# Designing a nanobody against an integrase DNA-binding domain-containing protein

Our target is an integrase DNA-binding domain-containing protein from Enterobacterales.

Target sequence: MALSDTAVRRAKATGKSYTLPDDTGLSLAVAPKGGKSWHFRYYWCGKQKRMSLGQYPEMTLREARQARDQASALLAQGSIRAEFPQRGLLFGAAI

Starting nanobody, numbered sequentially along the chain: QVQLVESGGGLVQAGGSLRLSCAASGFTVRIFNMHWYRQAPGKEREWVAAILGGGSRTHYADSVKGRFTISRDNAKNTVYLQMNSLKPEDTAVYYCNVHLDTDDGSSLAYWGQGTQVTVSS

In silico complex, binder last:
Amino acid sequence: MALSDTAVRRAKATGKSYTLPDDTGLSLAVAPKGGKSWHFRYYWCGKQKRMSLGQYPEMTLREARQARDQASALLAQGSIRAEFPQRGLLFGAAI
Amino acid sequence: QVQLVESGGGLVQAGGSLRLSCAASGFTVRIFNMHWYRQAPGKEREWVAAILGGGSRTHYADSVKGRFTISRDNAKNTVYLQMNSLKPEDTAVYYCNVHLDTDDGSSLAYWGQGTQVTVSS
């Protein structure tokens, strides 16, 4: 079942990490203290991978869905992309 | 169709300036982390600068800090690299890319074709 703006806003800290799924690989990850981030699960070269798209409330549900769709479009053209090691966490998916 | 097209490279004397452009289509540059890399002949590609999605936070390699400025024009869906006080060591092909960072410590990137910058002494 897809998320609503209300469900995203009302998601609470529980002392443990949990996720609320949206559609097409997007989910809201809720940290133990209540921080909310957008995750996108996808497949690359037969392996399931996950990226962070940004943080709620700076990135709204609508914007997270847009980011998921655009990330999917980039991956669909990905036969010319190379996987490479990250250079520190400075370049993580901060939106 | 996703594309990244770099332009603005050329030949410039040391101490001069150039502005590179990276025009994007097929995705919104405001949302994603955008980077510049460069590759000199016989060397590995090296990271130059980043502008983070969702805001205006920027980061630079030590070798260019204070001389280069990355910026973004969301209306034109374009990222820029303003290069001032250029040195012969800045001679390289400059690439823009969009990063897709994963939680396994790796990144996927979609790369532009590159634009040549040559700095003569």

Every structure and binding effect we discuss is a computational prediction, not something measured at the bench.

## 1. D101E + D104Y

We begin with D101E + D104Y, in the binder's CDR3 loop. D101 only grazes the target, while D104 forms a salt bridge with target K49. Following these swaps, the modelled complex is less stable, so the starting design remains our template. E101 still only grazes, Y104 finds no steady partner, and neighbouring loop contacts disappear, which may explain the loss.

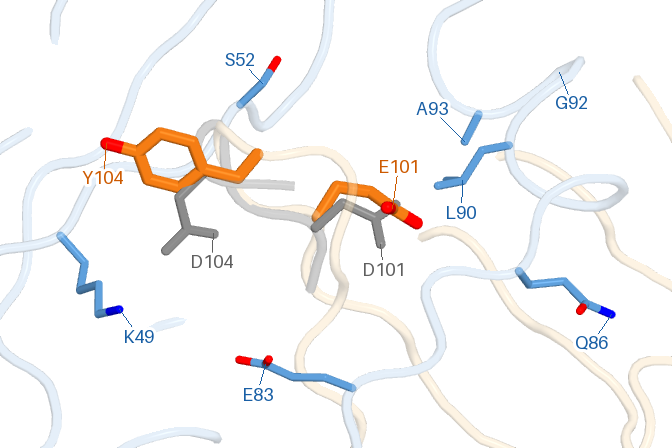
D101E + D104Y near target K49, E83 and Q86, with old side chains gray, new ones orange and target residues blue. Dashes in these pictures mark polar contacts in a single prediction; the text follows the consensus of the predictions, so the two can differ.

## 2. N33D + G54D + D104V

This step combines N33D in CDR1 and G54D in CDR2, where the binder makes little or no contact, with D104V at the bridge to target K49. With these included, the binder is predicted to track the template closely, and we keep the template. The pose shifts and both new aspartates pair with target R87, perhaps offsetting the lost bridge.

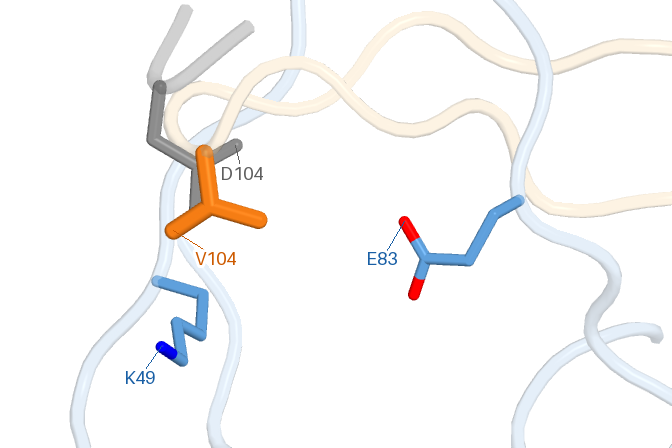
D104V beside target K49 and E83.

## 3. D101K

D101K reverses the charge of a residue that brushes target R50 and its neighbours. For this variant, binding is expected to stay level with the template, which stands. In a shifted pose, the lysine reaches target I95 and hydrogen-bonds to its backbone, but binder L100 loses target L75. It looks like an even trade.

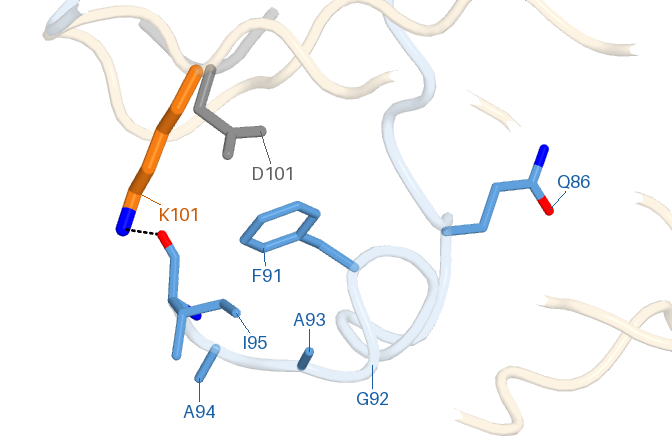
D101K with target Q86, F91 and I95.

## 4. F32K + D101I + S107T

Now take F32K + D101I + S107T. Binder F32 rests on target helix residues A67, Q70 and A71, D101 is loosely engaged, and S107 shares a backbone hydrogen bond with target F84. After these swaps, predicted affinity is far lower, and we discard them. No reliable pose emerges, so we can only suspect that a charge fits poorly against those alanines.

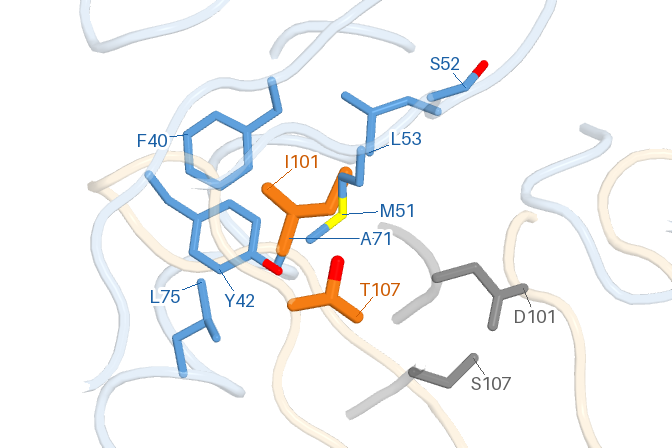
S107T and D101I laid onto the earlier pose, with target Y42, M51 and L75.

## 5. G54S + S107T + A109N

In G54S + S107T + A109N, binder G54 has no steady partner, while S107 and A109 both lie against target F84. This variant is one to drop: it is predicted to bind worse. The pose is again uncertain, so contacts cannot tell us why. S107T is shared with the previous step, but is never tested alone.

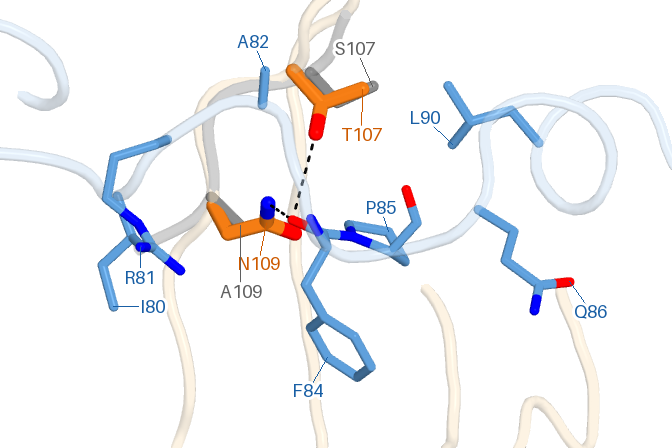
S107T and A109N near target R81, F84 and Q86.

## 6. G53K + T102F

Next comes G53K + T102F. G53, in CDR2, makes no steady contact, and T102, in CDR3, touches target Y42 and K49. We flag this pair as probably tighter in the model, and it becomes the template. K53 hydrogen-bonds to the backbone of target S52, while F102 spreads over strand residues K49, R50 and M51. A ring suits those long side chains, though either swap could be responsible.

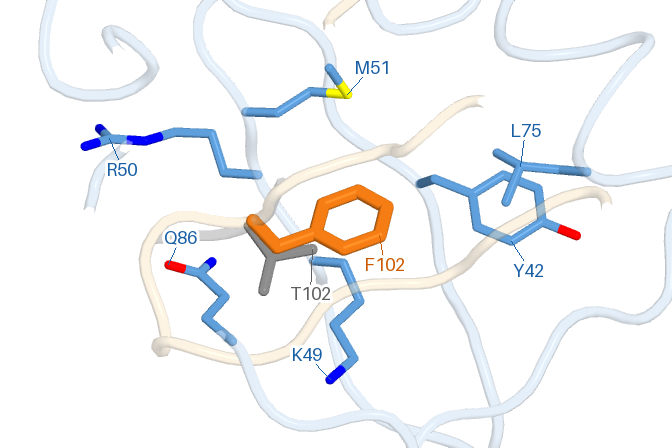
T102F with target Y42, K49, R50 and M51.

## 7. I31F

I31F changes a CDR1 residue that touches target A67. Following this swap, the computed complex is more stable, and we carry it forward. The ring extends across target M59, E63, Q66, A67 and Q70, and binder R30 regains its salt bridge to E63. Here we can credit one swap, which probably works by covering surface that isoleucine cannot reach.

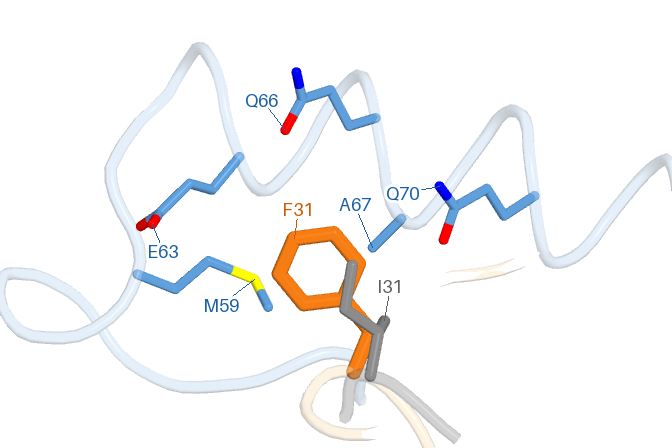
I31F with target M59, E63, Q66, A67 and Q70.

## 8. F27H + L100I + F102Y

Consider F27H + L100I + F102Y. Binder F27 contacts target Q70 and L74, L100 contacts M51, L74 and L75, and F102 lies along the strand. With these included, the binder is expected to underperform the template, so we leave them behind. I100 keeps its partners, but H27 loses L74, and Y102 gives up R50 and M51 while hydrogen-bonding to Y42. That bond may not repay the lost packing.

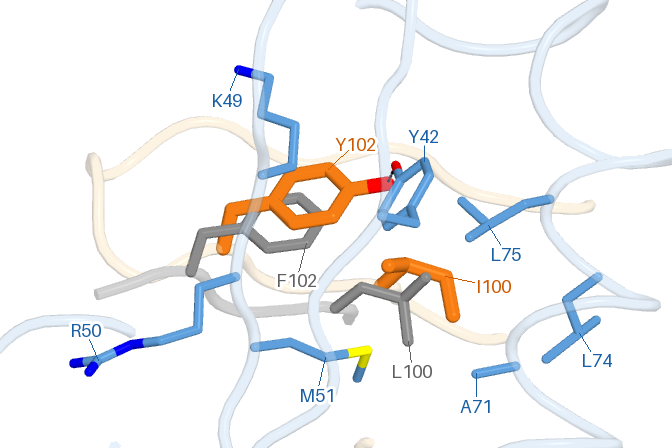
F102Y and L100I with target Y42, M51, L74 and L75.

## 9. H99W + F102W

H99W + F102W enlarges a CDR3 residue that skims target F84 and another that covers K49 to M51. For this variant, binding is expected to stay level, and the template is unchanged. W99 settles against F84, and W102 adds target Y42 and L75. The contacts do not explain why this extra coverage buys nothing.

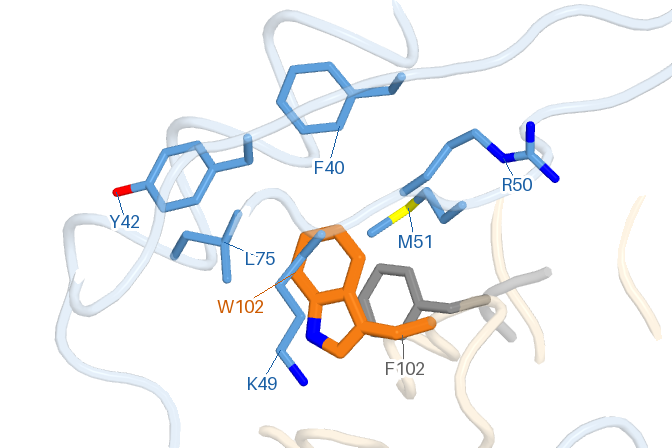
F102W with target Y42, K49, M51 and L75.

## 10. F32Y + K53S

We turn to F32Y + K53S. Binder F32 sits against target Q70, A71 and L74, while K53 engages S52 and L53. After these swaps, predicted affinity is lower, and the template stays. Y32 hydrogen-bonds to the helix backbone but loses L74, and S53 has no steady partner. Either the added hydroxyl or the shortened reach could be the cost.

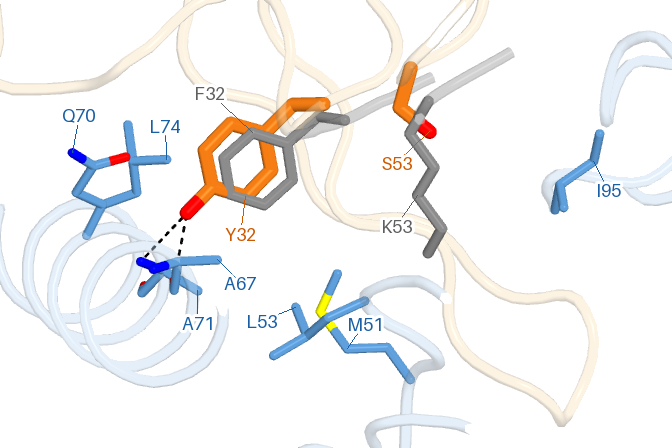
F32Y and K53S with target L53, A67, A71 and L74.

## 11. A109H

A109H replaces a small CDR3 residue lying against target F84. The predicted verdict is no gain, no loss, so we keep the template. The histidine merely brushes target R81, A82 and E83, suggesting that this position contributes little.

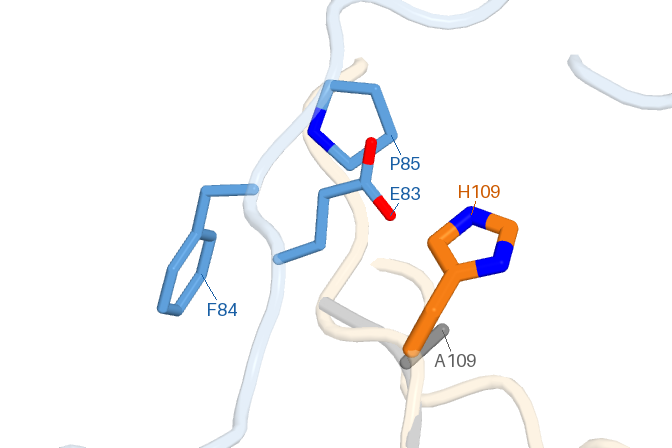
A109H near target E83, F84 and P85.

## 12. F31L + F32H + A109G

F31L + F32H + A109G alters both CDR1 rings on the target helix, plus the alanine beside target F84. We flag this set as probably looser in the model, and pass on it. L31 retains only target Q66 and A67, H32 only Q70, and binder F27 loses L74. New hydrogen bonds, including one from G109 to target R81, apparently cannot make up for the reduced coverage.

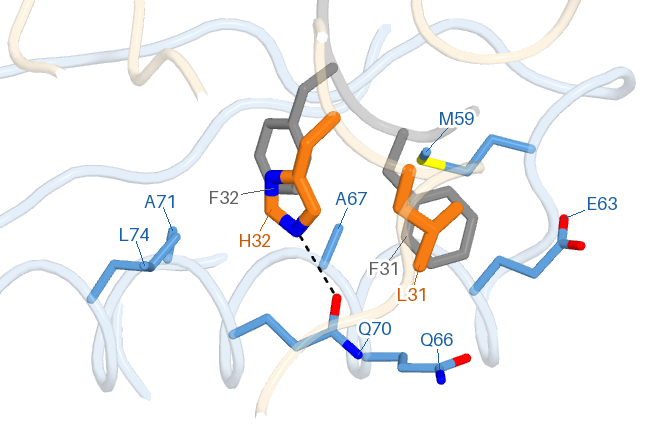
F31L and F32H with target M59, A67, Q70 and L74.

## 13. L52I + L108F + A109H

In L52I + L108F + A109H, binder L52 has no steady contact, L108 touches target W44, and A109 touches F84. Following these swaps, the modelled complex is more stable, and this becomes our template. F108 lies on target L74, L75 and G78, while I52 and H109 have no steady partners. A ring joining that hydrophobic patch is the likeliest explanation, although no variant isolates it.

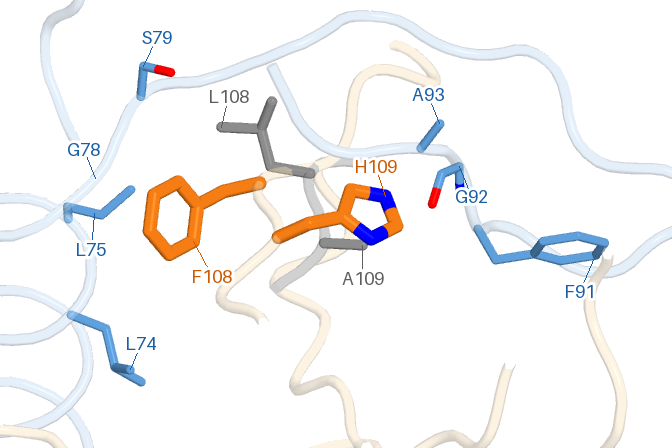
L108F and A109H with target L74, L75 and G78.

## 14. F31Q

F31Q puts an amide where the binder's ring now covers target M59, E63 and A67. With this swap included, the binder is predicted to underperform the template, so F31 stays. Glutamine hydrogen-bonds to target Q66 but gives up the packing. Even on this partly polar surface, coverage seems to matter more.

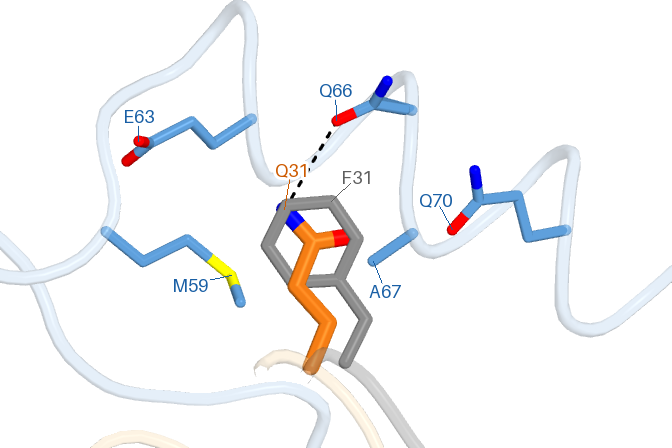
F31Q with target M59, E63, Q66 and A67.

## 15. H109M

H109M changes a binder residue with no steady partner. For this variant, binding is expected to stay level, and we retain histidine. The pose shifts and methionine only grazes target P85, again suggesting a tolerant position.

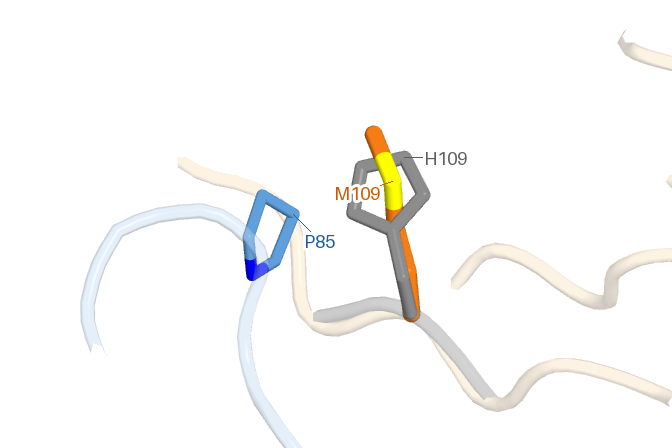
H109M near target P85, with the old binder laid onto the new pose.

## 16. K53L + L100V + F108T

Now K53L + L100V + F108T. Binder K53 bonds to the backbone of target S52, while L100 and F108 share target L74 and L75. After these swaps, computed affinity is lower, and we set them aside. L53 trades the hydrogen bond for contact with target L53, V100 loses A71, and T108 moves to W44 and I80. The smaller side chains probably leave the helix less well covered.

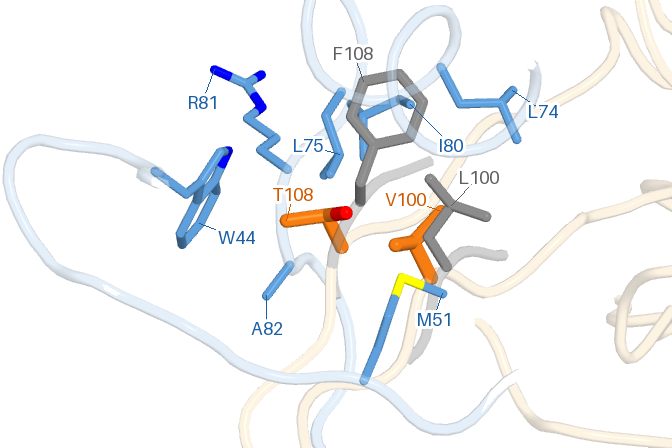
F108T and L100V with target W44, L74, L75 and I80.

## 17. F31L + L100V + F108Y

F31L + L100V + F108Y changes binder residues resting on target M59, E63 and A67 at one end of the helix, and around L74 and L75 at the other. This variant is a drop, with weaker predicted binding. In a shifted pose, Y108 keeps its patch and hydrogen-bonds to the backbone of target G78, but L31 loses M59 and E63, and V100 loses A71. The trimming may be at fault, so we cannot judge tyrosine itself.

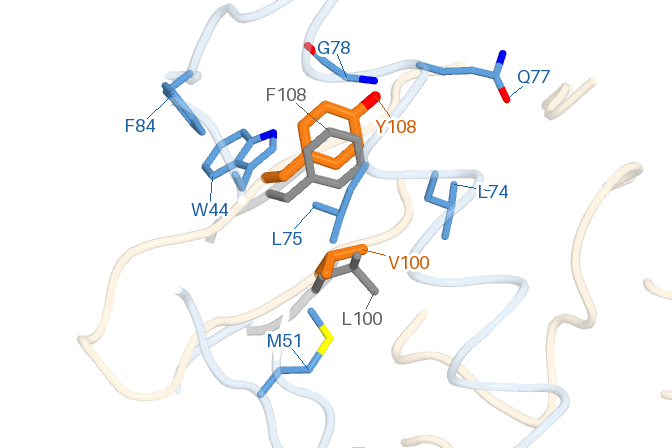
F108Y and L100V with target L74, L75 and G78, the old binder laid onto the new pose.

## 18. F32L + F108N

F32L + F108N replaces two binder rings, one spanning target A67, Q70, A71 and L74, the other L74, L75 and G78. We flag this pair as probably far looser in the model, and keep the template. The pose shifts, L32 holds only L74, and N108 leaves the helix for target R81. Removing both rings plausibly undermines the hydrophobic centre of the interface.

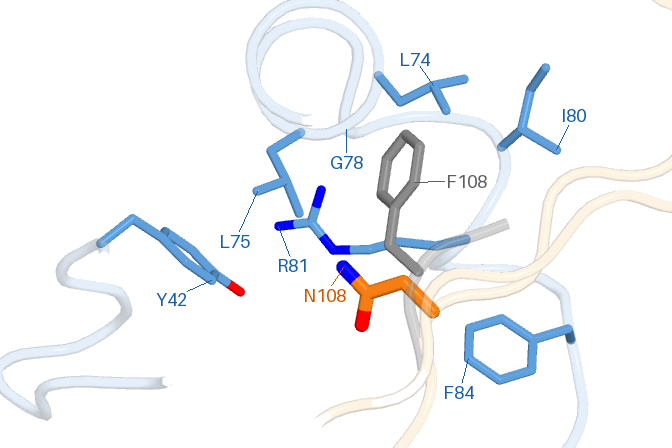
F108N with target L74, L75, G78 and R81.

## What this target wants

Our best design comes from step 13, carrying I31F + L52I + G53K + T102F + L108F + A109H. It has a confidently modelled interface and is predicted to bind far better than the start.

Final sequence: QVQLVESGGGLVQAGGSLRLSCAASGFTVRFFNMHWYRQAPGKEREWVAAIIKGGSRTHYADSVKGRFTISRDNAKNTVYLQMNSLKPEDTAVYYCNVHLDFDDGSSFHYWGQGTQVTVSS

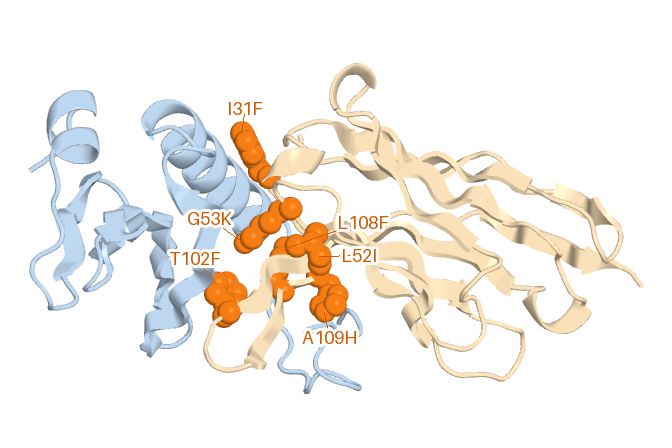
The final complex, with the target pale blue, the binder pale orange and side chains that differ from the start as orange spheres.

The predictions favor broad hydrophobic coverage of the target helix from E63 to Q77, especially around L74 and L75. Binder F27, F31, F32, L100 and F108 provide it, helped by V2, V98 and Y110. The evidence for a ring is clearest at 31, where single swaps test it. Along the target's strand, they favor a large aromatic at binder 102, with tryptophan apparently tolerated.

Polar contacts frame this centre: binder T28 with target Q70, R30 with E63, D103 with R50, D104 with K49, and K53 with the S52 backbone. Binder positions 101 and 109 offer little in single swaps.

Avoid shrinking the helix-facing side chains or trading their packing for a hydrogen bond. Every variant replacing F32 or L100 is predicted to bind worse, although each carries other swaps too.